Target, actin-related protein 2/3 complex subunit 5 from Cryptophyceae (possibly a single domain): MPSEDEQHRVAIQAREKQVLQLLSRPSAALKAALTDPPYSAKSPDVRKSSMKVVVKAIQGVQEKEIAGVIDELSGEEQDVLMKYLYRGLEEVEACNSLLKWHAILTEKAGVGCIMRVLADRNKL

Starting design, an 86-residue minibinder: SKKEKEIEKKLKPILKTILKETKDPEEIAALIYKLAKSMLARIGLDSDEGVKKFAKKVLKELFEEEGLSKDYLKEIEKRIAKLKNQ

Predicted structure:
Amino acid sequence: MPSEDEQHRVAIQAREKQVLQLLSRPSAALKAALTDPPYSAKSPDVRKSSMKVVVKAIQGVQEKEIAGVIDELSGEEQDVLMKYLYRGLEEVEACNSLLKWHAILTEKAGVGCIMRVLADRNKL
Amino acid sequence: SKKEKEIEKKLKPILKTILKETKDPEEIAALIYKLAKSMLARIGLDSDEGVKKFAKKVLKELFEEEGLSKDYLKEIEKRIAKLKNQ
Repeated sequence: MPSEDEQHRVAIQAREKQVLQLLSRPSAALKAALTDPPYSAKSPDVRKSSMKVVVKAIQGVQEKEIAGVIDELSGEEQDVLMKYLYRGLEEVEACNSLLKWHAILTEKAGVGCIMRVLADRNKL
Repeated sequence: SKKEKEIEKKLKPILKTILKETKDPEEIAALIYKLAKSMLARIGLDSDEGVKKFAKKVLKELFEEEGLSKDYLKEIEKRIAKLKNQ
């Protein structure tokens, strides 16, 4: 039987393909990218792969569209997105896009979103 | 250090956003402490006193850069000093 990390790798690869096919529909692409976060993954590489899929979905969104895409996310999806933004800021050298998303998400969701993410045991 | 400067570069814009969204010194202190601790943990510099010192340093620099009230800064710093590592 494949390990949890292997199961996550397969799922993330499939998710990446789905996201790339959905980039013309940014809300759908981002929702797909946020699906089934690999909280149980043991390998940093698995977690990083998941984060990169979210970054691809984010990078496909024009600045003027960011607010509208966030509005289409549920509160749970917004919290998951915030987790990925913080993970991306730790790993990605060019963080201007991530900081822009963070600012708009915080404006819409409030600092409560940040507090929940920082307190949550499920880490990315 | 160089790694601390990289963390500071990311934390300042995040904190600037937080300051727009809440004016409560206690809430701001809790947020910057937790964020600083999370980021400094990645480089092993997350002792309680180290986190508090770093958080106050970043806050002070941001307030100076933005021309914000020193009295307001002191209120936030007071709450940072009172925080307990959890």

The site was mostly helical. It included a hydrophobic stretch (target V111, I114, M115 and L118), a neighbouring surface from L99 to E107, and a mixed patch where Y86 and L89 sat beside the charged R87, E90 and E91. The binder met it with helices 1 and 2. Every structure and binding effect described here was computed, not measured.

## Round 1: L31->Y

Binder L31, on helix 2, lay against target V111, I114 and M115. According to the prediction, L31->Y made the binder far worse at holding the target. The tyrosine kept I114 and M115 and traded V111 for L118. Its large, polar-tipped ring probably fitted this hydrophobic stretch poorly.

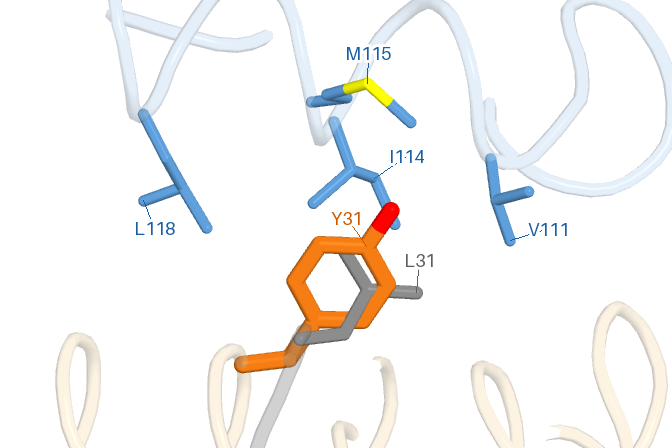
L31->Y beside target V111, I114, M115 and L118, with the old side chain gray, the new one orange and target residues blue. Dashes in these pictures mark polar contacts in a single prediction; the description keeps to bonds found in a majority of the models.

## Round 2: R42->F

Binder R42, further along helix 2, formed a salt bridge with target E90 while lying near the like-charged R87. For this binder, R42->F was predicted to hinder binding severely. No reliable placement emerged. Phenylalanine cannot pair with a carboxylate, which may explain the loss.

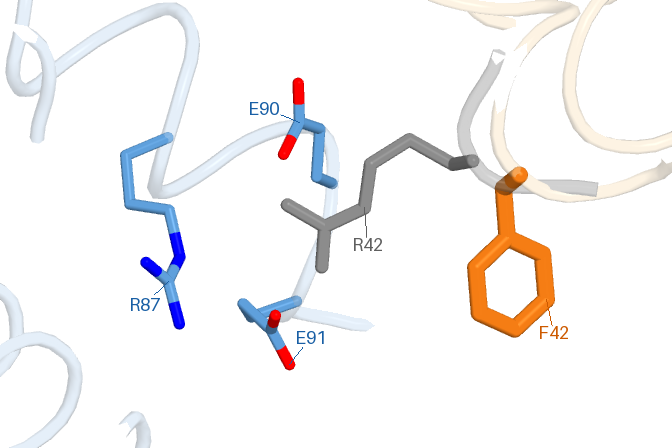
R42->F laid onto the earlier pose, with target R87, E90 and E91.

## Round 3: R42->G

This substitution removed the side chain that paired with target E90. My read on R42->G was a large predicted loss in affinity. The complex was again uncertain. Glycine can loosen a helix, but the similar result with phenylalanine pointed to the missing arginine itself.

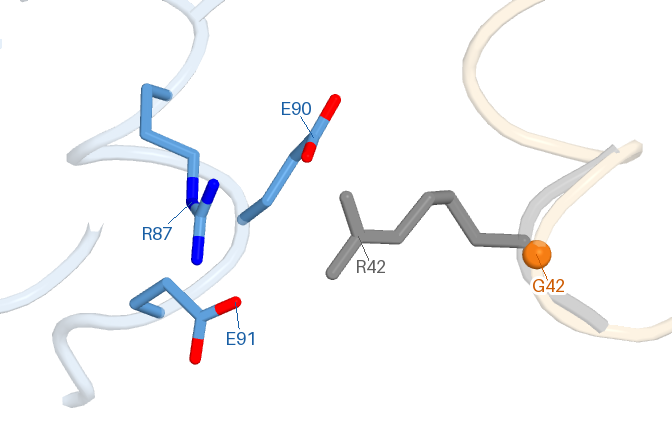
R42->G laid onto the earlier pose, with target R87, E90 and E91.

## Round 4: E27->I

Binder E27, early in helix 2, rested on target V111. Due to E27->I, the modelled interaction was undermined. Isoleucine only grazed V111 and M115, and binder L31 lost touch with target I114. The added hydrophobic group apparently buried too little to pay off.

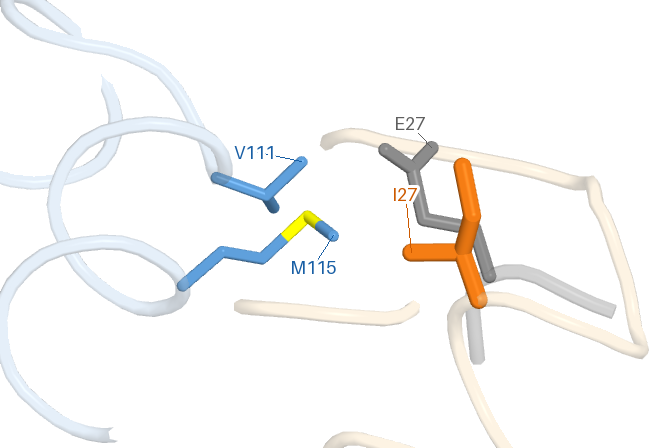
E27->I with target V111 and M115.

## Round 5: I18->Y + E21->N + A30->W

On binder helix 1, I18 touched target I114 and E21 touched E107, while A30 on helix 2 had no stable partner. Relative to the current lead, still the starting design, the predicted interaction was neither stronger nor weaker, and the set was not kept. Y18 added a hydrogen bond to target Y86, N21 moved to T106, and W30 covered M115, L118 and A119. Binder L35 lost L118, so gains and losses may have cancelled.

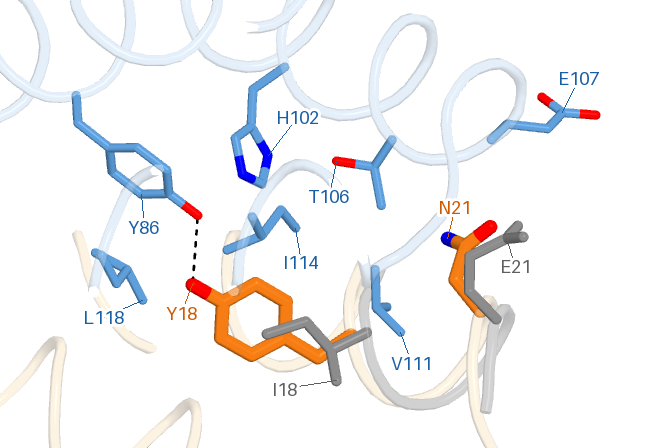
I18->Y + E21->N with target Y86, T106, E107 and I114 among the residues drawn.

## Round 6: K10->R

Binder K10, on helix 1, leaned on target L89 and hydrogen-bonded to its backbone. As a result of K10->R, predicted affinity was lost. Arginine kept that bond, added another to the V92 backbone, and lay against C95 instead of L89. These contacts did not readily explain the decline.

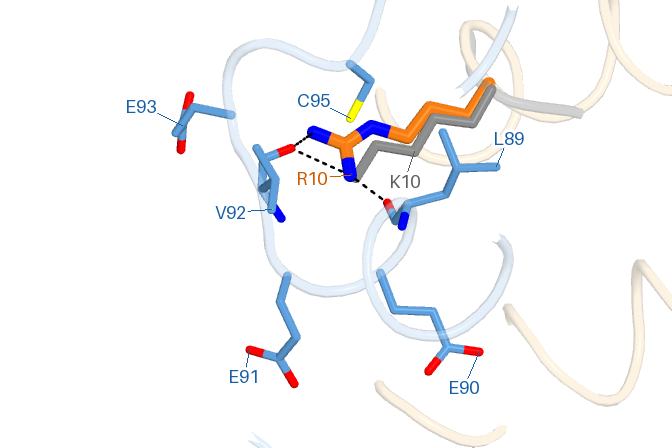
K10->R with target L89, V92, C95 and their neighbours.

## Round 7: E21->Q + L35->F + R42->K

Binder E21 touched target E107, L35 sat against Y86 and L118, and R42 paired with E90. The prediction was that this set made the binder much worse at holding the target. Q21 shifted to T106 and V111, F35 also reached I114, and K42 touched E90 without a salt bridge. Binder I18 and L31 lost I114 and V111, respectively. Crowding by the ring or the missing charge pair could have contributed, but neither was isolated.

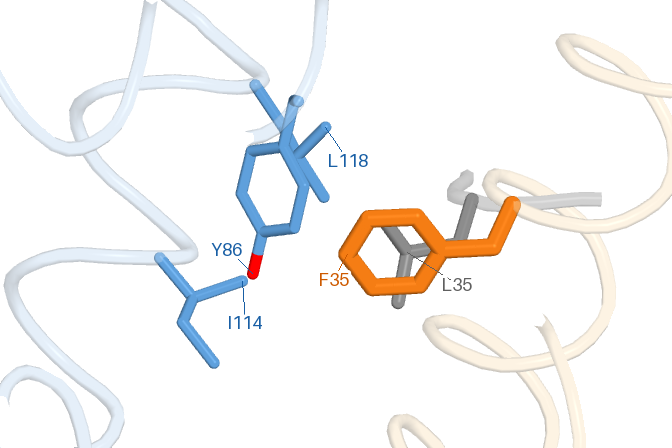
L35->F with target Y86, I114 and L118.

## Round 8: K10->H + L31->M + K34->D

Binder K10 bonded to the target L89 backbone, L31 met V111, I114 and M115, and K34 lay across L118. Together, these substitutions were expected to hinder binding greatly. No trustworthy arrangement was found. Histidine may have been too short for the backbone bond, or aspartate too polar beside L118, but the causes could not be separated.

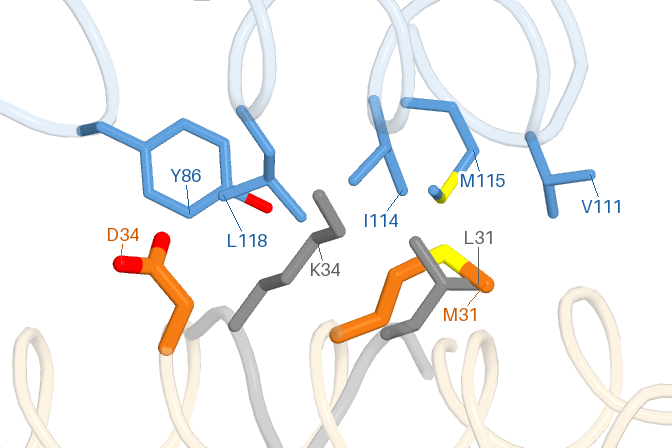
L31->M + K34->D with target Y86, V111, I114, M115 and L118.

## Round 9: I18->L

Binder I18 sat against target I114. My read on I18->L, from the prediction, was probably a loss in affinity. Leucine merely brushed V111 and I114, and T22 in the binder's loop lost V111. The two isomers differ only in branching, so shape was the likely cause.

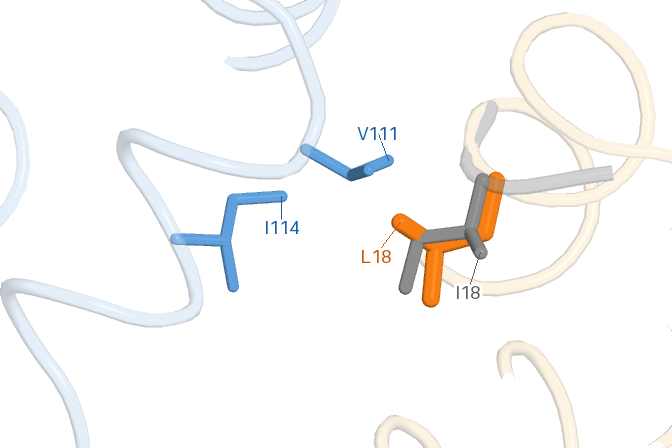
I18->L with target V111 and I114.

## Round 10: L31->T

Binder L31 spanned target V111, I114 and M115. With L31->T, the computed interaction was weakened. Threonine retained only M115. Smaller and more polar than leucine, it probably left the hydrophobic stretch underfilled.

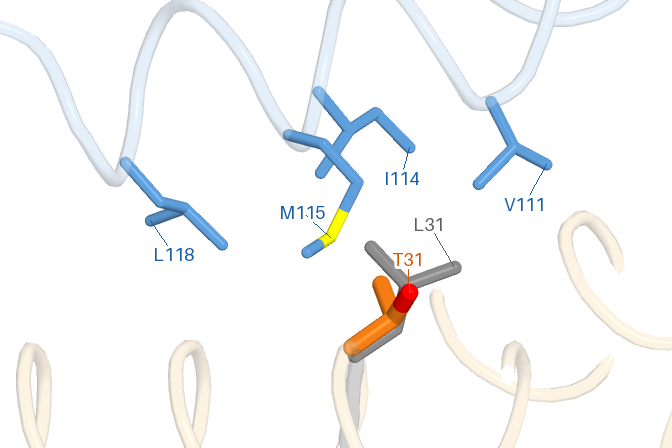
L31->T with target V111, I114, M115 and L118.

## Round 11: I14->Y + L35->R + S38->A

Binder I14, on helix 1, touched target L99 and H102, L35 touched Y86 and L118, and S38 had no consistent contact. Relative to the current lead, the predicted interaction was far weaker. The binder could not be placed reliably. Extra bulk at 14 and a charge among nonpolar neighbours at 35 were both plausible causes.

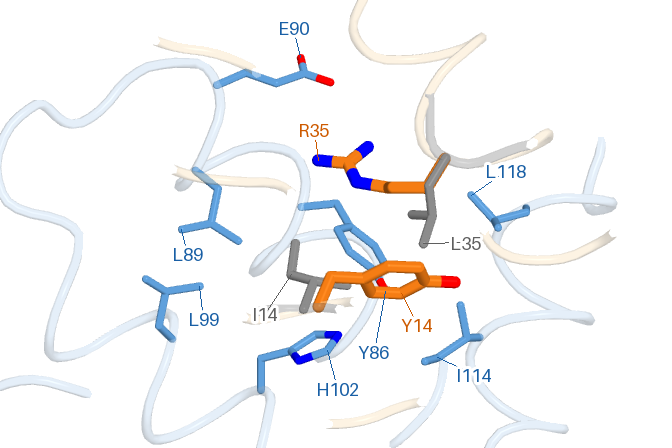
I14->Y + L35->R laid onto the earlier pose, with target residues including Y86, L99, H102 and L118.

## Round 12: E6->I + A30->F + M39->F

None of binder E6 (helix 1), A30 or M39 (helix 2) touched the target steadily. As a result of these substitutions, predicted affinity was gained, and this design became the current lead. I6 stayed out of contact, F30 settled on target M115, and F39 lay over L89 and E90. Binder S38 gained a hydrogen bond to E90, K10 gained one to the V92 backbone, and the R42 salt bridge moved to E91. The rings probably extended the buried surface, though this round could not divide the credit.

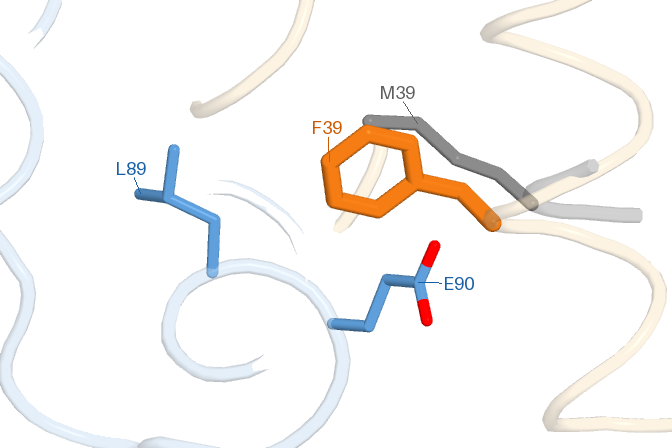
M39->F with target L89 and E90.

## Round 13: K10->E + L35->R + R42->L

In the current lead, K10 bonded to the backbone of target L89 and V92, L35 met Y86 and L118, and R42 paired with E91. According to the prediction, the set left the binder far worse at holding the target. No dependable complex emerged. Glutamate cannot donate lysine's hydrogen bonds, leucine cannot form a salt bridge, and arginine brought charge to a nonpolar spot, so any might have mattered.

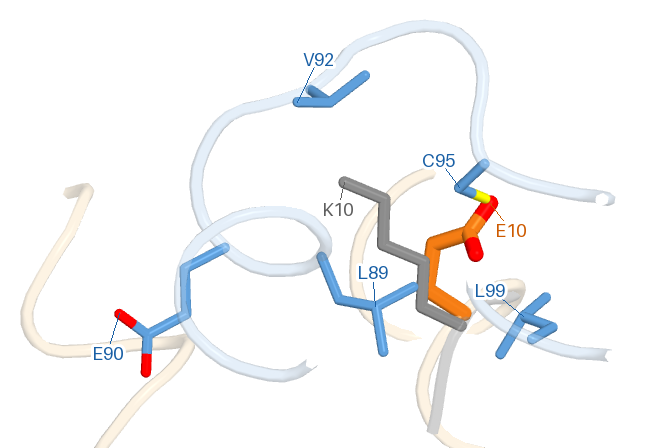
K10->E laid onto the earlier pose, with target L89, E90, V92, C95 and L99.

## Round 14: I14->Y

Binder I14 now nestled among target Y86, L99 and H102. For this binder, I14->Y was predicted to hinder binding badly. Its position on the target became uncertain, suggesting too little room for the ring. This substitution alone might therefore have accounted for round 11.

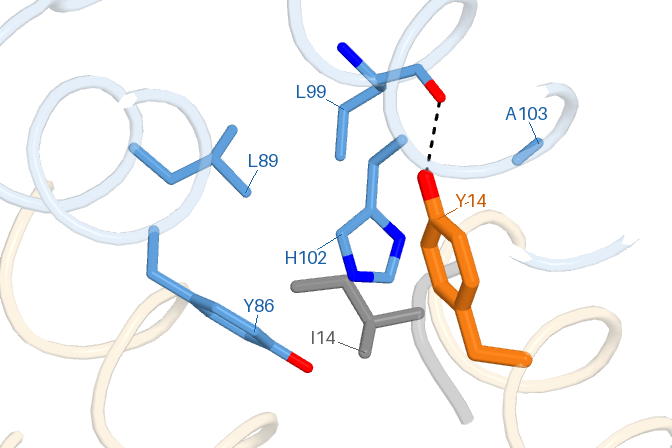
I14->Y with target Y86, L89, L99, H102 and A103.

## Round 15: F39->N

Binder F39 covered target L89 and E90. My read on F39->N was a predicted drop in affinity. Asparagine lost L89 and scarcely reached E90, although binder R42 regained its E90 salt bridge. This isolated change suggested that the ring's packing had contributed in round 12.

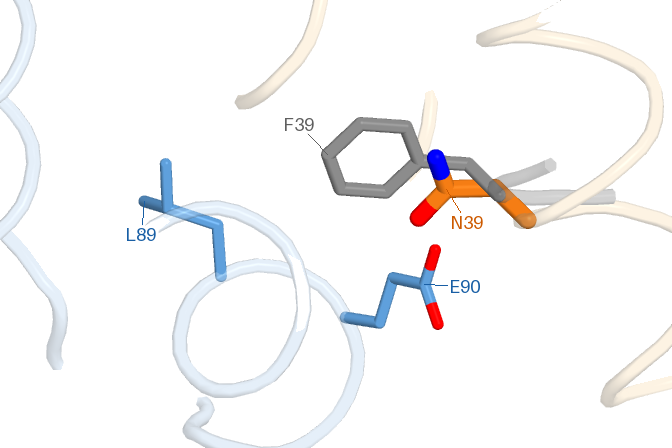
F39->N with target L89 and E90.

## Round 16: L31->I

Binder L31 still contacted target V111, I114 and M115. Due to L31->I, the modelled interaction was reinforced, and the variant became the current lead. Isoleucine met I114, M115 and L118, while binder F30 spread onto L118 and A119 and I14 reached L89. Tyrosine had touched the same residues in round 1, so the advantage probably lay in a compact, fully nonpolar shape that let the helices settle.

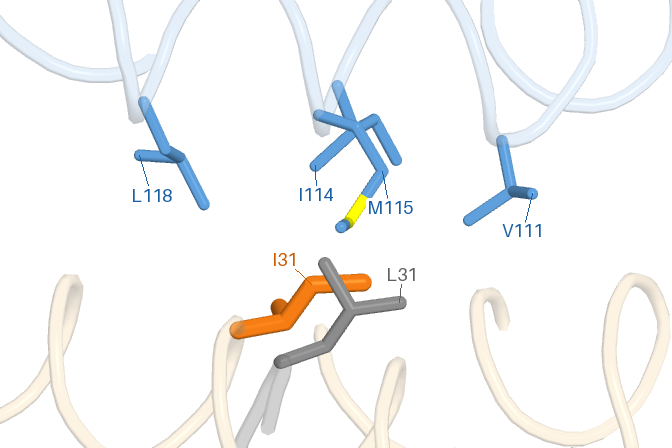
L31->I with target V111, I114, M115 and L118.

## Round 17: I18->V + E21->K + R42->K

Binder I18 touched target I114, E21 touched T106, and R42 was again paired with E90. Relative to the current lead, predicted binding was about the same, and the set was not kept. V18 only skimmed V111 and I114, while K21 formed a salt bridge with E107 and a hydrogen bond to its backbone. K42 paired with E91, unlike in round 7. The new polar contacts may have offset looser packing.

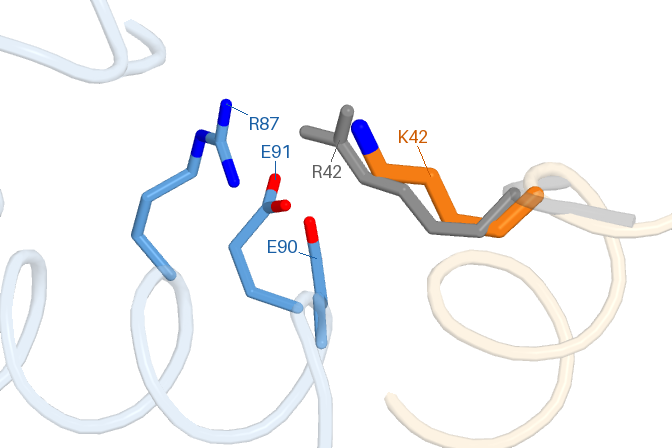
R42->K with target R87, E90 and E91.

## Round 18: T22->E + F30->M + R42->W

Binder T22 touched target V111, F30 covered M115, L118 and A119, and R42 paired with E90. As a result of this set, much predicted affinity was lost. No convincing complex remained. Removing the charge at 42 echoed rounds 2 and 3, though the other substitutions may also have hurt.

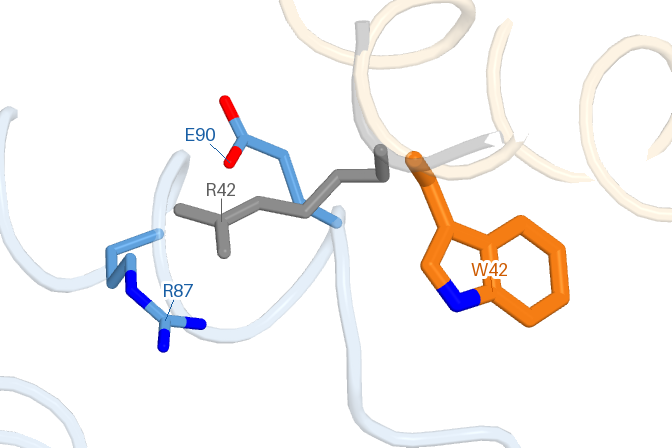
R42->W laid onto the earlier pose, with target R87 and E90.

## The final design

The best design came from round 16 and carried E6->I + A30->F + L31->I + M39->F. It was predicted to bind far better than the start, with a confidently modelled interface.

Final sequence: SKKEKIIEKKLKPILKTILKETKDPEEIAFIIYKLAKSFLARIGLDSDEGVKKFAKKVLKELFEEEGLSKDYLKEIEKRIAKLKNQ

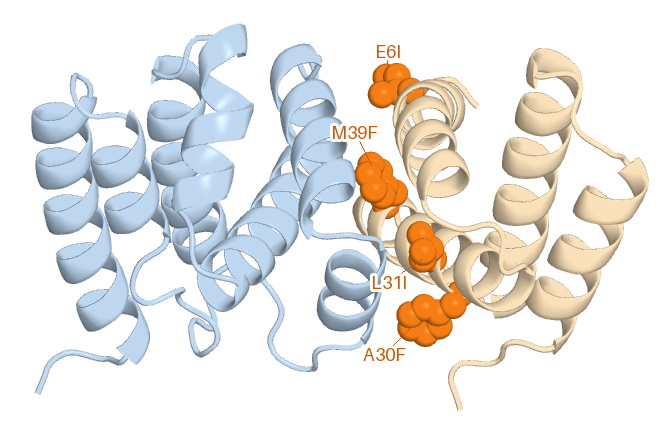
The final complex, with the target pale blue, the binder pale orange and side chains that differ from the start as orange spheres.

The predictions favored closely fitting nonpolar side chains at the centre: isoleucine at binder 14 against target Y86, L89, L99 and H102, at 18 against I114, and at 31 against I114, M115 and L118. Leucine remained at 35, whose replacements were tried only in combinations. Rings suited the edges, with F39 over target L89 and E90 and, less certainly, F30 over M115, L118 and A119.

They also favored lysine at binder 10, bonding to the target backbone at L89 and V92, and a positive side chain at 42 that reaches E90 or E91. They argued against tyrosine at 14 or 31, small polar residues at 31 or 39, an uncharged residue at 42, isoleucine at 27, and even the conservative K10->R and I18->L.